A phenylalanine perched in a loop stands out on the mostly helical surface considered here. It belongs to the target, the transcriptional regulatory protein CitB of Vibrio cholerae, and the binder is a nanobody. The structures are all models, so every effect on binding is a prediction rather than a measurement.

Target sequence: MNQRHVDELFNFQAKTDQLDGLPKGIDELTLIKIQEIYHHEPQAAYTAELLGQAIGISKTTARRYLEYCVASGFLEACIQHGRVGRPERLYQKR

Starting nanobody: QVQLQESGGGSVQAGGSLKLSCAASGRTSDIDTYGWFRQAPGQDREFVATINIFGVTRYADSVKGRFTISRDNAKNTGYLQMNSLKPEDTAVYYCAAGEGVNRYSESDYDYWGQGTQVTVSS

The predicted pose of the binder on its target:
């Protein structure tokens, strides 16, 4: 089944599920770096700040990638209550 | 350990469609990548398609544009939609799964299903 240009959301569907599999702003090479961190240290837990420092990206960018990893099922996020005012979100393998 | 069970195989006429499923159970958090392979009688097993945990796909040239691999991570299931089937697509289709991404060689996969027969009549 192939739709034309505009009405081909379902043909680009393979695509509807992802033509290249990745949303705007998510680069495959950065995902590979993240996967390699957890492959080498499966018990690792990172905040967005710490992961950003580890691979050389901003905290905001790191959070975007980490939340994508959670949505895809590669990671899970936990809330660590150890500080007043702001709970710390940690990202780890499930 | 991960167990894989294929379903959806069968017989169709040339030009027809089938959708294969691969249900995973056990330690499904070990699955980063699903792959599909096939083996026709008297032939070596060949790569068909792969999809990793991030949704990135790759296909053998012989099936591009006709087959679509997908996965449902909530159900721990991979799928292979096969359209425009040809007699040369006749084979036993195997689901495979493994850790890591960029896995399309047979030796890159740790877990295998028992296979499901697909037969395409001309």

Numbering runs sequentially along each chain, with no antibody scheme, which makes that phenylalanine the target's Phe74. All mutations are in the nanobody, and each design is built on the best so far, the reference. The first reference is the starting sequence, which has no reliably modelled binding mode.

## Design 1

Against the reference, Phe54Tyr/Arg58Thr is predicted to leave the nanobody a poorer binder. In CDR2, one ring gains a hydroxyl and a long positive side chain becomes short and neutral. Neither version docks convincingly, so no contacts explain the difference. The starting sequence stays.

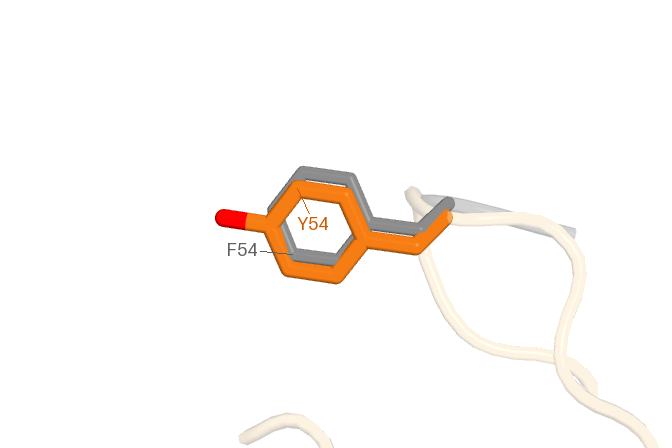
Phe54Tyr, with no target residue near enough to draw; in the close-ups the old side chain is gray, the new one orange and target residues blue. Here and below, any dashes link polar atoms that lie close in one sampled model; a bond that most other predictions lack is treated as absent in the text.

## Design 2

Asp32Glu seems, by prediction, to help binding. A defined complex now appears, in which this CDR1 glutamate hydrogen-bonds to the target's Gln35 and His39, lies against His39 and Phe74, and forms a salt bridge with Lys93. The charge is unchanged, so the extra methylene probably supplies the reach needed to engage them together. This becomes the reference.

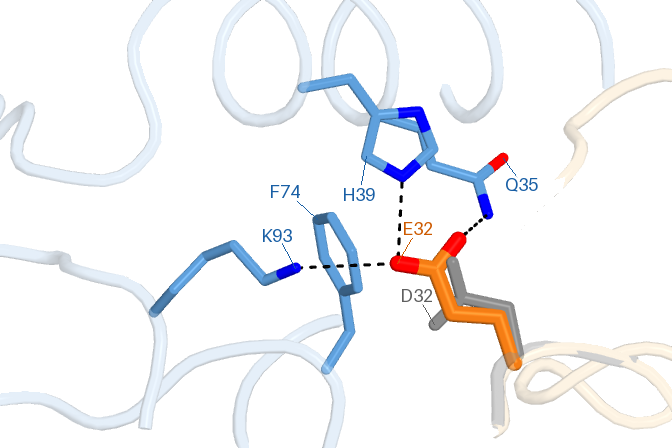
Asp32Glu with the target's Gln35, His39, Phe74 and Lys93.

## Design 3

Introduced into this binder, Glu32Asp/Tyr104Gly is a predicted setback. Tyr104 in CDR3 has no persistent target contact to lose, whereas Glu32 holds the whole polar network, and the docking becomes uncertain again. The shortened acid is the natural suspect, though glycine could also loosen CDR3. Neither mutation is kept.

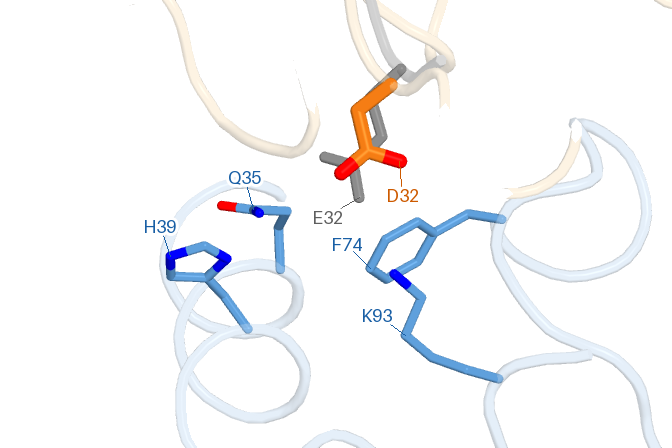
Glu32Asp with the target's Gln35, His39, Phe74 and Lys93.

## Design 4

With Glu32His/Tyr104Phe, the nanobody is expected to bind more weakly than the reference. No dependable pose survives. Histidine can hydrogen-bond, but it offers no negative charge to the target's Lys93, which looks more serious than removing a hydroxyl from the unengaged Tyr104. The reference stands.

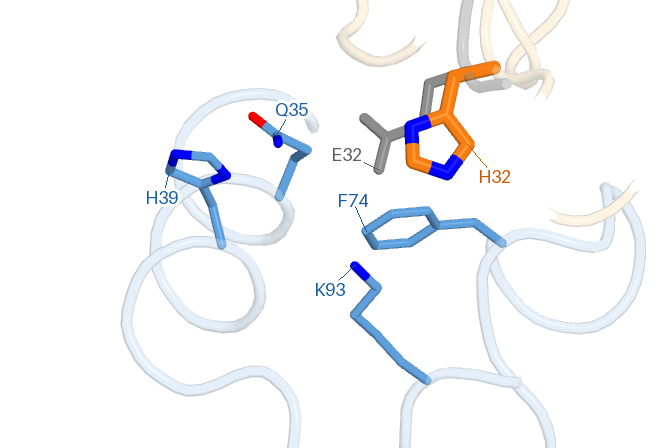
Glu32His with the target's Gln35, His39, Phe74 and Lys93.

## Design 5

Gly55Asp/Tyr104Arg is predicted to make a poorer binder than the reference. Gly55 in CDR2 just grazes the target's Asp20 and Gly21, and the mutant has no clear docking. An aspartate there may be repelled by Asp20 or strain the turn, but the new CDR3 arginine could also contribute. Both are dropped.

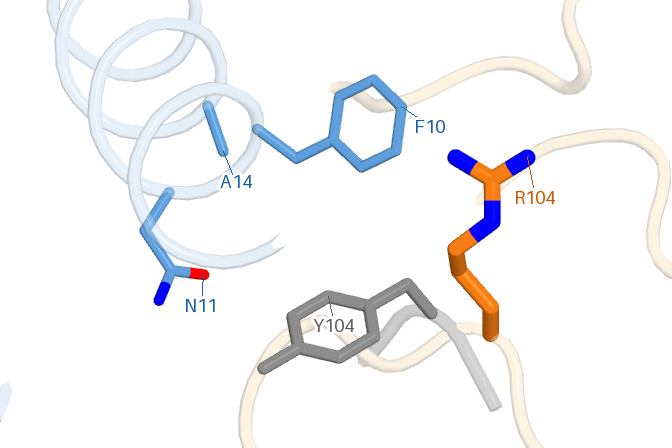
Tyr104Arg with the target's Phe10, Asn11 and Ala14.

## Design 6

Ile53Gln/Val56His appears to hurt predicted binding badly. In the reference's CDR2, Ile53 rests on the target's Gly73 and Phe74, and Val56 on Leu22 and Glu28. With both made polar, the model cannot place the nanobody with confidence. These surfaces probably suit compact nonpolar side chains, though the two effects cannot be separated. The reference is unchanged.

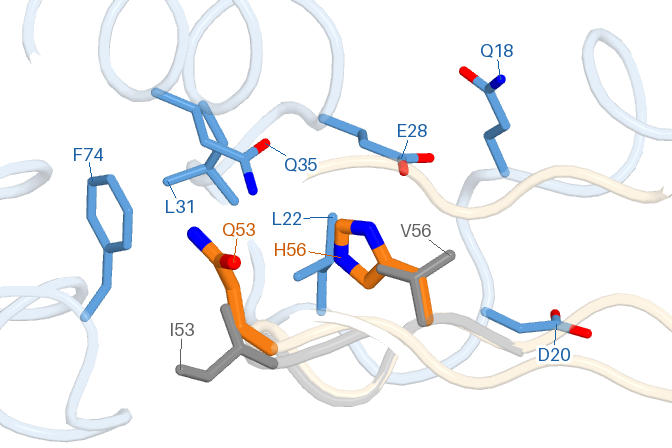
Ile53Gln and Val56His amid the target's Leu22, Glu28, Leu31, Gln35 and Phe74.

## Design 7

Thr57Arg/Val101Arg is a computed improvement for binding. Thr57 in CDR2 only brushes the target's Asp17 and Asp20. In a shifted pose, Arg57 lies along Leu19 and Asp20, hydrogen-bonds to the Leu19 backbone and pairs with the Asp20 carboxylate. In CDR3, Val101's packing on the target's Ile32 and Gln35 gives way to a faint contact between Arg101 and Glu36. Positive charge plausibly suits this acidic face, and both arginines are carried forward.

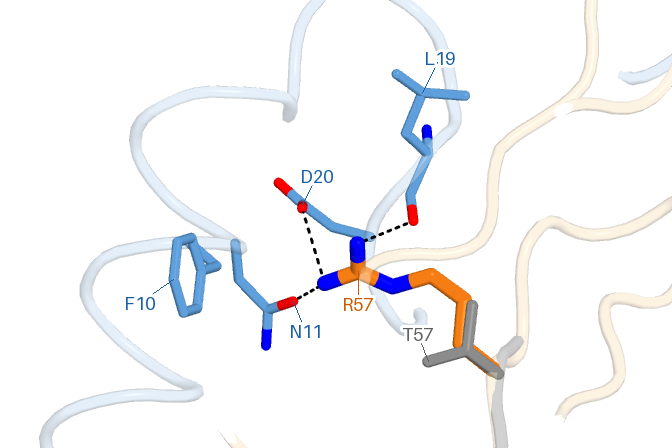
Thr57Arg with the target's Phe10, Asn11, Leu19 and Asp20.

## Design 8

Carrying Phe54Gln/Glu99Ser, the nanobody is modelled to bind far more weakly than the reference. The Phe54 ring sits among the target's Leu31, Tyr68, Cys69 and Phe74, with a backbone hydrogen bond to Tyr68, while Glu99 in CDR3 merely skims His39. The mutant has no trustworthy pose, most likely because glutamine fills that hydrophobic pocket poorly. Neither change stays.

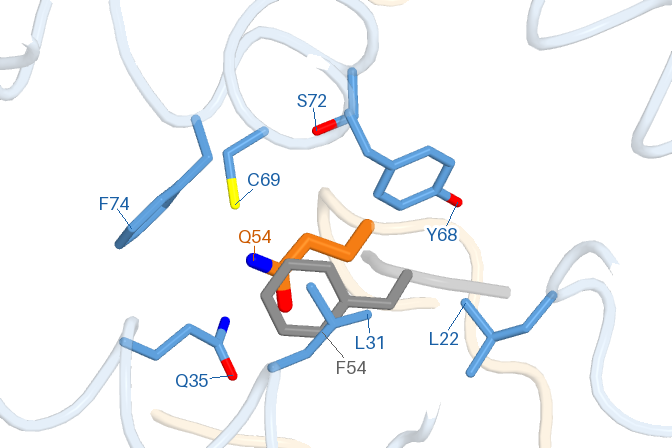
Phe54Gln with the target's Leu31, Tyr68, Cys69 and Phe74.

## Design 9

Relative to the reference, Asn52Asp/Arg57Leu is predicted to give a much poorer binder. Asn52 in CDR2 lightly touches the target's Glu28, and aspartate loses that contact, perhaps through repulsion. Leu57 still rests on the target's Asp20 but makes neither the salt bridge nor the hydrogen bond to Leu19. The pose moves, bringing Phe54 onto the target's Ser72. Both mutations make the nanobody more negative against an acidic surface, and both are discarded.

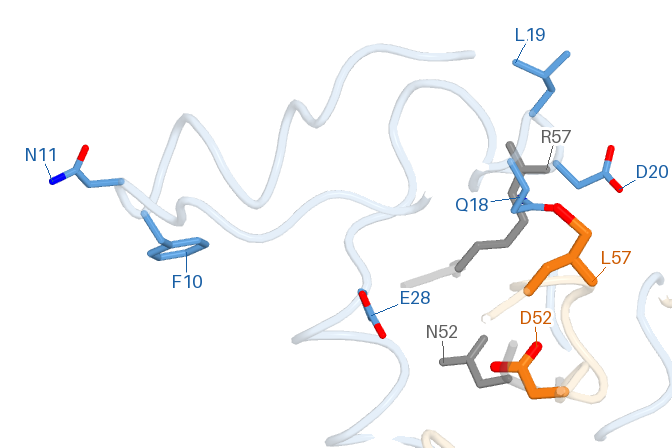
Asn52Asp and Arg57Leu with the target's Leu19, Asp20 and Glu28.

## Design 10

Glu32Asp/Arg101Leu looks very harmful to modelled binding. The complex persists in a shifted pose, but Asp32 only just reaches the target's Gln35, Phe74 and Lys93, without the hydrogen bonds or salt bridge, as expected of a side chain that is too short. Arg57 also loses its bond to the target's Leu19. New packing, of Leu101 on the target's Ile32 and Gln35 and of Phe54 on Ser72, apparently cannot compensate. The reference holds.

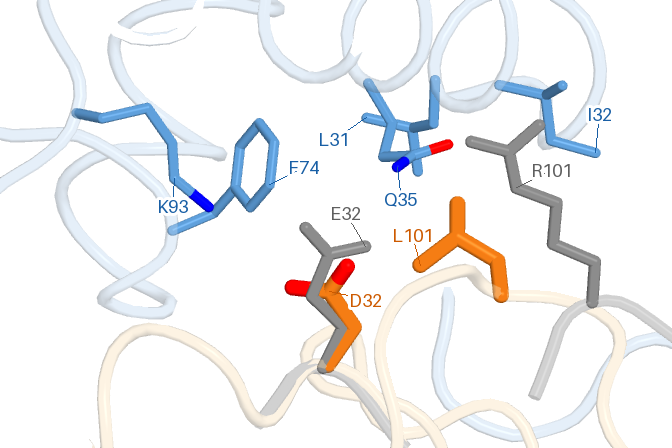
Glu32Asp and Arg101Leu with the target's Ile32, Gln35, Phe74 and Lys93.

## Design 11

In this binder, Gly98Ala/Asn102Ala is a predicted improvement. Neither CDR3 position contacts the target consistently, before or after. Elsewhere, Arg101 settles onto the target's Gln35 and Arg57 gives up its hydrogen bond to Leu19. The alanines may steady the loop, but the contacts do not really explain the gain. This is the new reference.

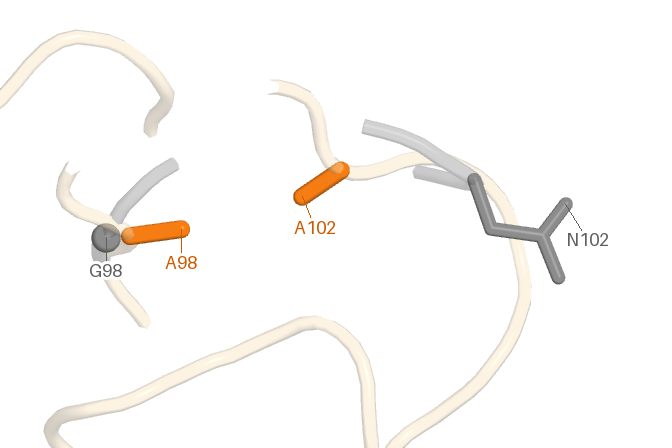
Gly98Ala and Asn102Ala, with no target residue close enough to show.

## Design 12

With Glu32Asp/Ile53Trp, computed binding is far weaker than for the reference. Glu32's network and Ile53's packing on the target's Gly73 and Phe74 give way to an unresolved docking. Both residues lean on Phe74, so shortening one and enlarging the other may disrupt that corner twice over, though tryptophan's share is unknown. Both are rejected.

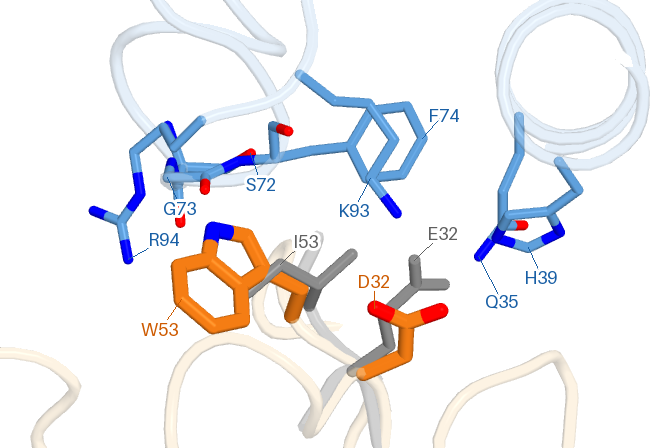
Glu32Asp and Ile53Trp with the target's Gln35, His39, Gly73, Phe74 and Lys93.

## Design 13

Against the reference, Glu99Lys/Arg103Tyr is predicted to yield a better binder. Lys99 skims the target's His39 just as glutamate did, and Tyr103 brushes Glu8, Leu9 and Ile32, where arginine had no lasting contact. As the pose adjusts, Arg58 comes to rest on the target's Phe12 and Phe54 leaves Cys69. The direct contacts of these CDR3 residues are so light that the benefit may come from reseating the nanobody. The pair joins the reference.

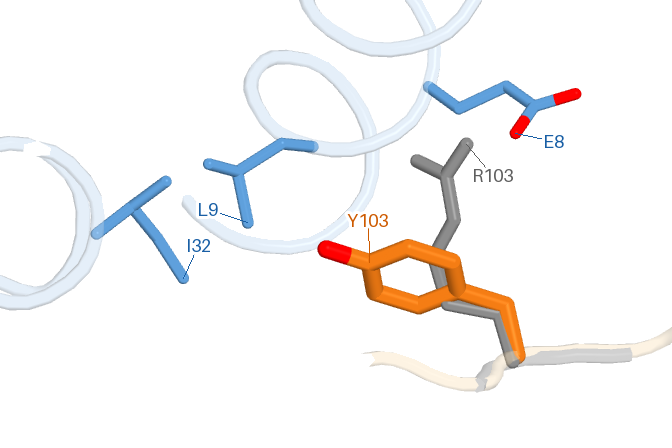
Arg103Tyr with the target's Glu8, Leu9 and Ile32.

## Design 14

Asn52Tyr seems to damage predicted binding severely. Asn52 by now hydrogen-bonds to the target's Glu28, which tyrosine hardly touches. The pose shifts, breaking the salt bridges from Arg58 to the target's Glu28 and from Arg101 to Glu36. Arg101 switches to Glu28 and Phe54 picks up the target's Cys69 and Ser72, without rescuing the design. Together with the earlier aspartate, this single mutation suggests that position 52 needs a small, neutral hydrogen-bond donor. Asn52 stays.

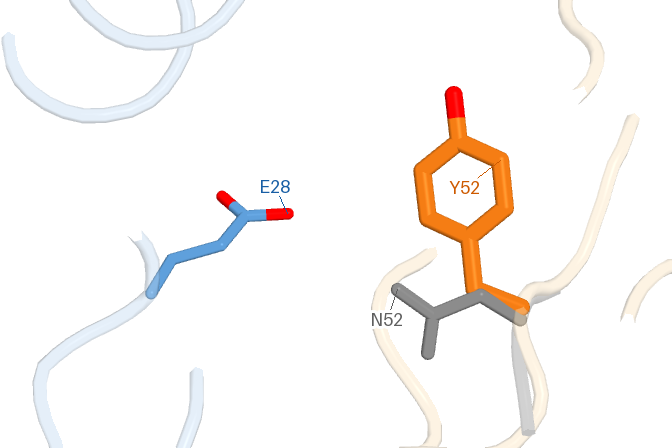
Asn52Tyr with the target's Glu28.

## Design 15

Glu32Asp/Phe54Pro is a major setback for expected binding. It shortens the polar anchor and removes the ring that now lies on the target's Leu31, Gln35, Tyr68 and Phe74. Proline also restricts the backbone at a position that hydrogen-bonds to Tyr68. No credible pose remains, and either change could be responsible. Neither is retained.

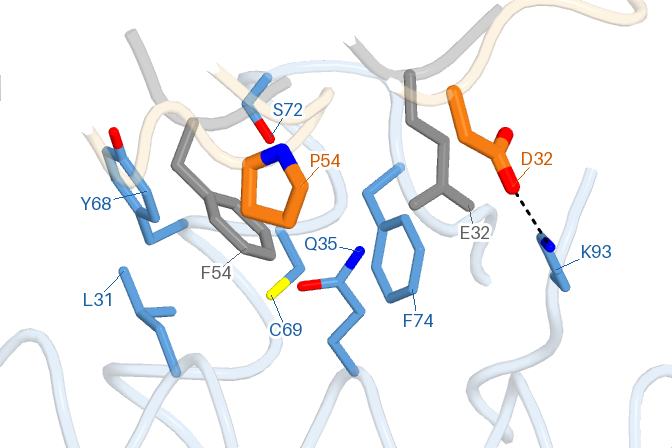
Glu32Asp and Phe54Pro with the target's Leu31, Gln35, Tyr68, Phe74 and Lys93.

## Design 16

With Val56Ile/Tyr103Leu, the nanobody is predicted to bind much more weakly than the reference. Ile56 keeps valine's contacts with the target's Leu22 and Glu28 and adds Asp20. Leu103 packs against the target's Glu8 but loses tyrosine's light touch on Leu9 and Ile32. The pose shifts, and Phe54 regains the target's Cys69. These modest changes do not explain so large a loss, and the reference remains.

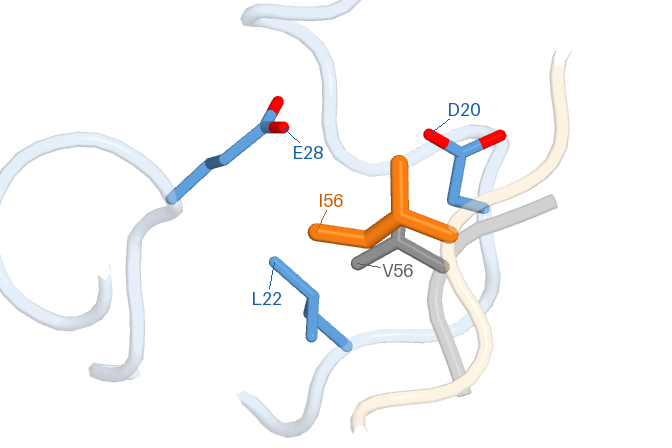
Val56Ile with the target's Asp20, Leu22 and Glu28.

## What the target wants

The best overall is Design 13, which carries Asp32Glu/Thr57Arg/Gly98Ala/Glu99Lys/Val101Arg/Asn102Ala/Arg103Tyr. It has a confidently modelled interface and is predicted to bind far better than the start.

Final nanobody: QVQLQESGGGSVQAGGSLKLSCAASGRTSDIETYGWFRQAPGQDREFVATINIFGVRRYADSVKGRFTISRDNAKNTGYLQMNSLKPEDTAVYYCAAAKGRAYYSESDYDYWGQGTQVTVSS

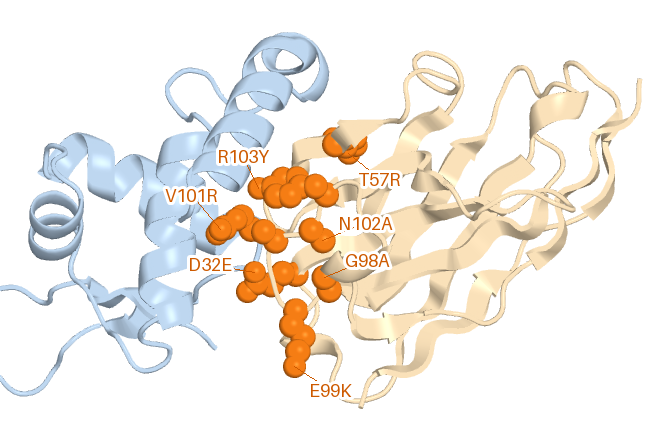
The whole final complex, with the target pale blue, the nanobody pale orange and side chains that differ from the start as orange spheres.

The predictions favor a binder that surrounds the target's Phe74. The clearest preference is for glutamate at nanobody position 32, long enough to reach the target's Gln35, His39 and Lys93. Beside it, CDR2 supplies the nonpolar core: Ile53 on the target's Gly73 and Phe74, an aromatic Phe54 against Leu31 and Tyr68, and a compact Val56 on Leu22. The support for these three comes from contacts and paired mutations only.

The target's acids appear to want hydrogen-bond donors and positive charge. Its Glu28 takes the nanobody's Asn52 and Arg58, and its Glu36 takes Arg101, which also lies along Ile32 and Gln35. At the edges, Arg58 and Tyr104 cover the target's Phe12, and framework Asn73 hydrogen-bonds to the backbone of the target's Ser72. Arg57 arrives with a predicted gain but is not among the final interface's main contacts.

The models argue against a shorter or uncharged residue at 32 and bulk at 52. More tentatively, they disfavor new acids in CDR2 and polar replacements in its nonpolar core. Extra packing is also a poor guide here, since several designs gain some while their predicted binding falls sharply.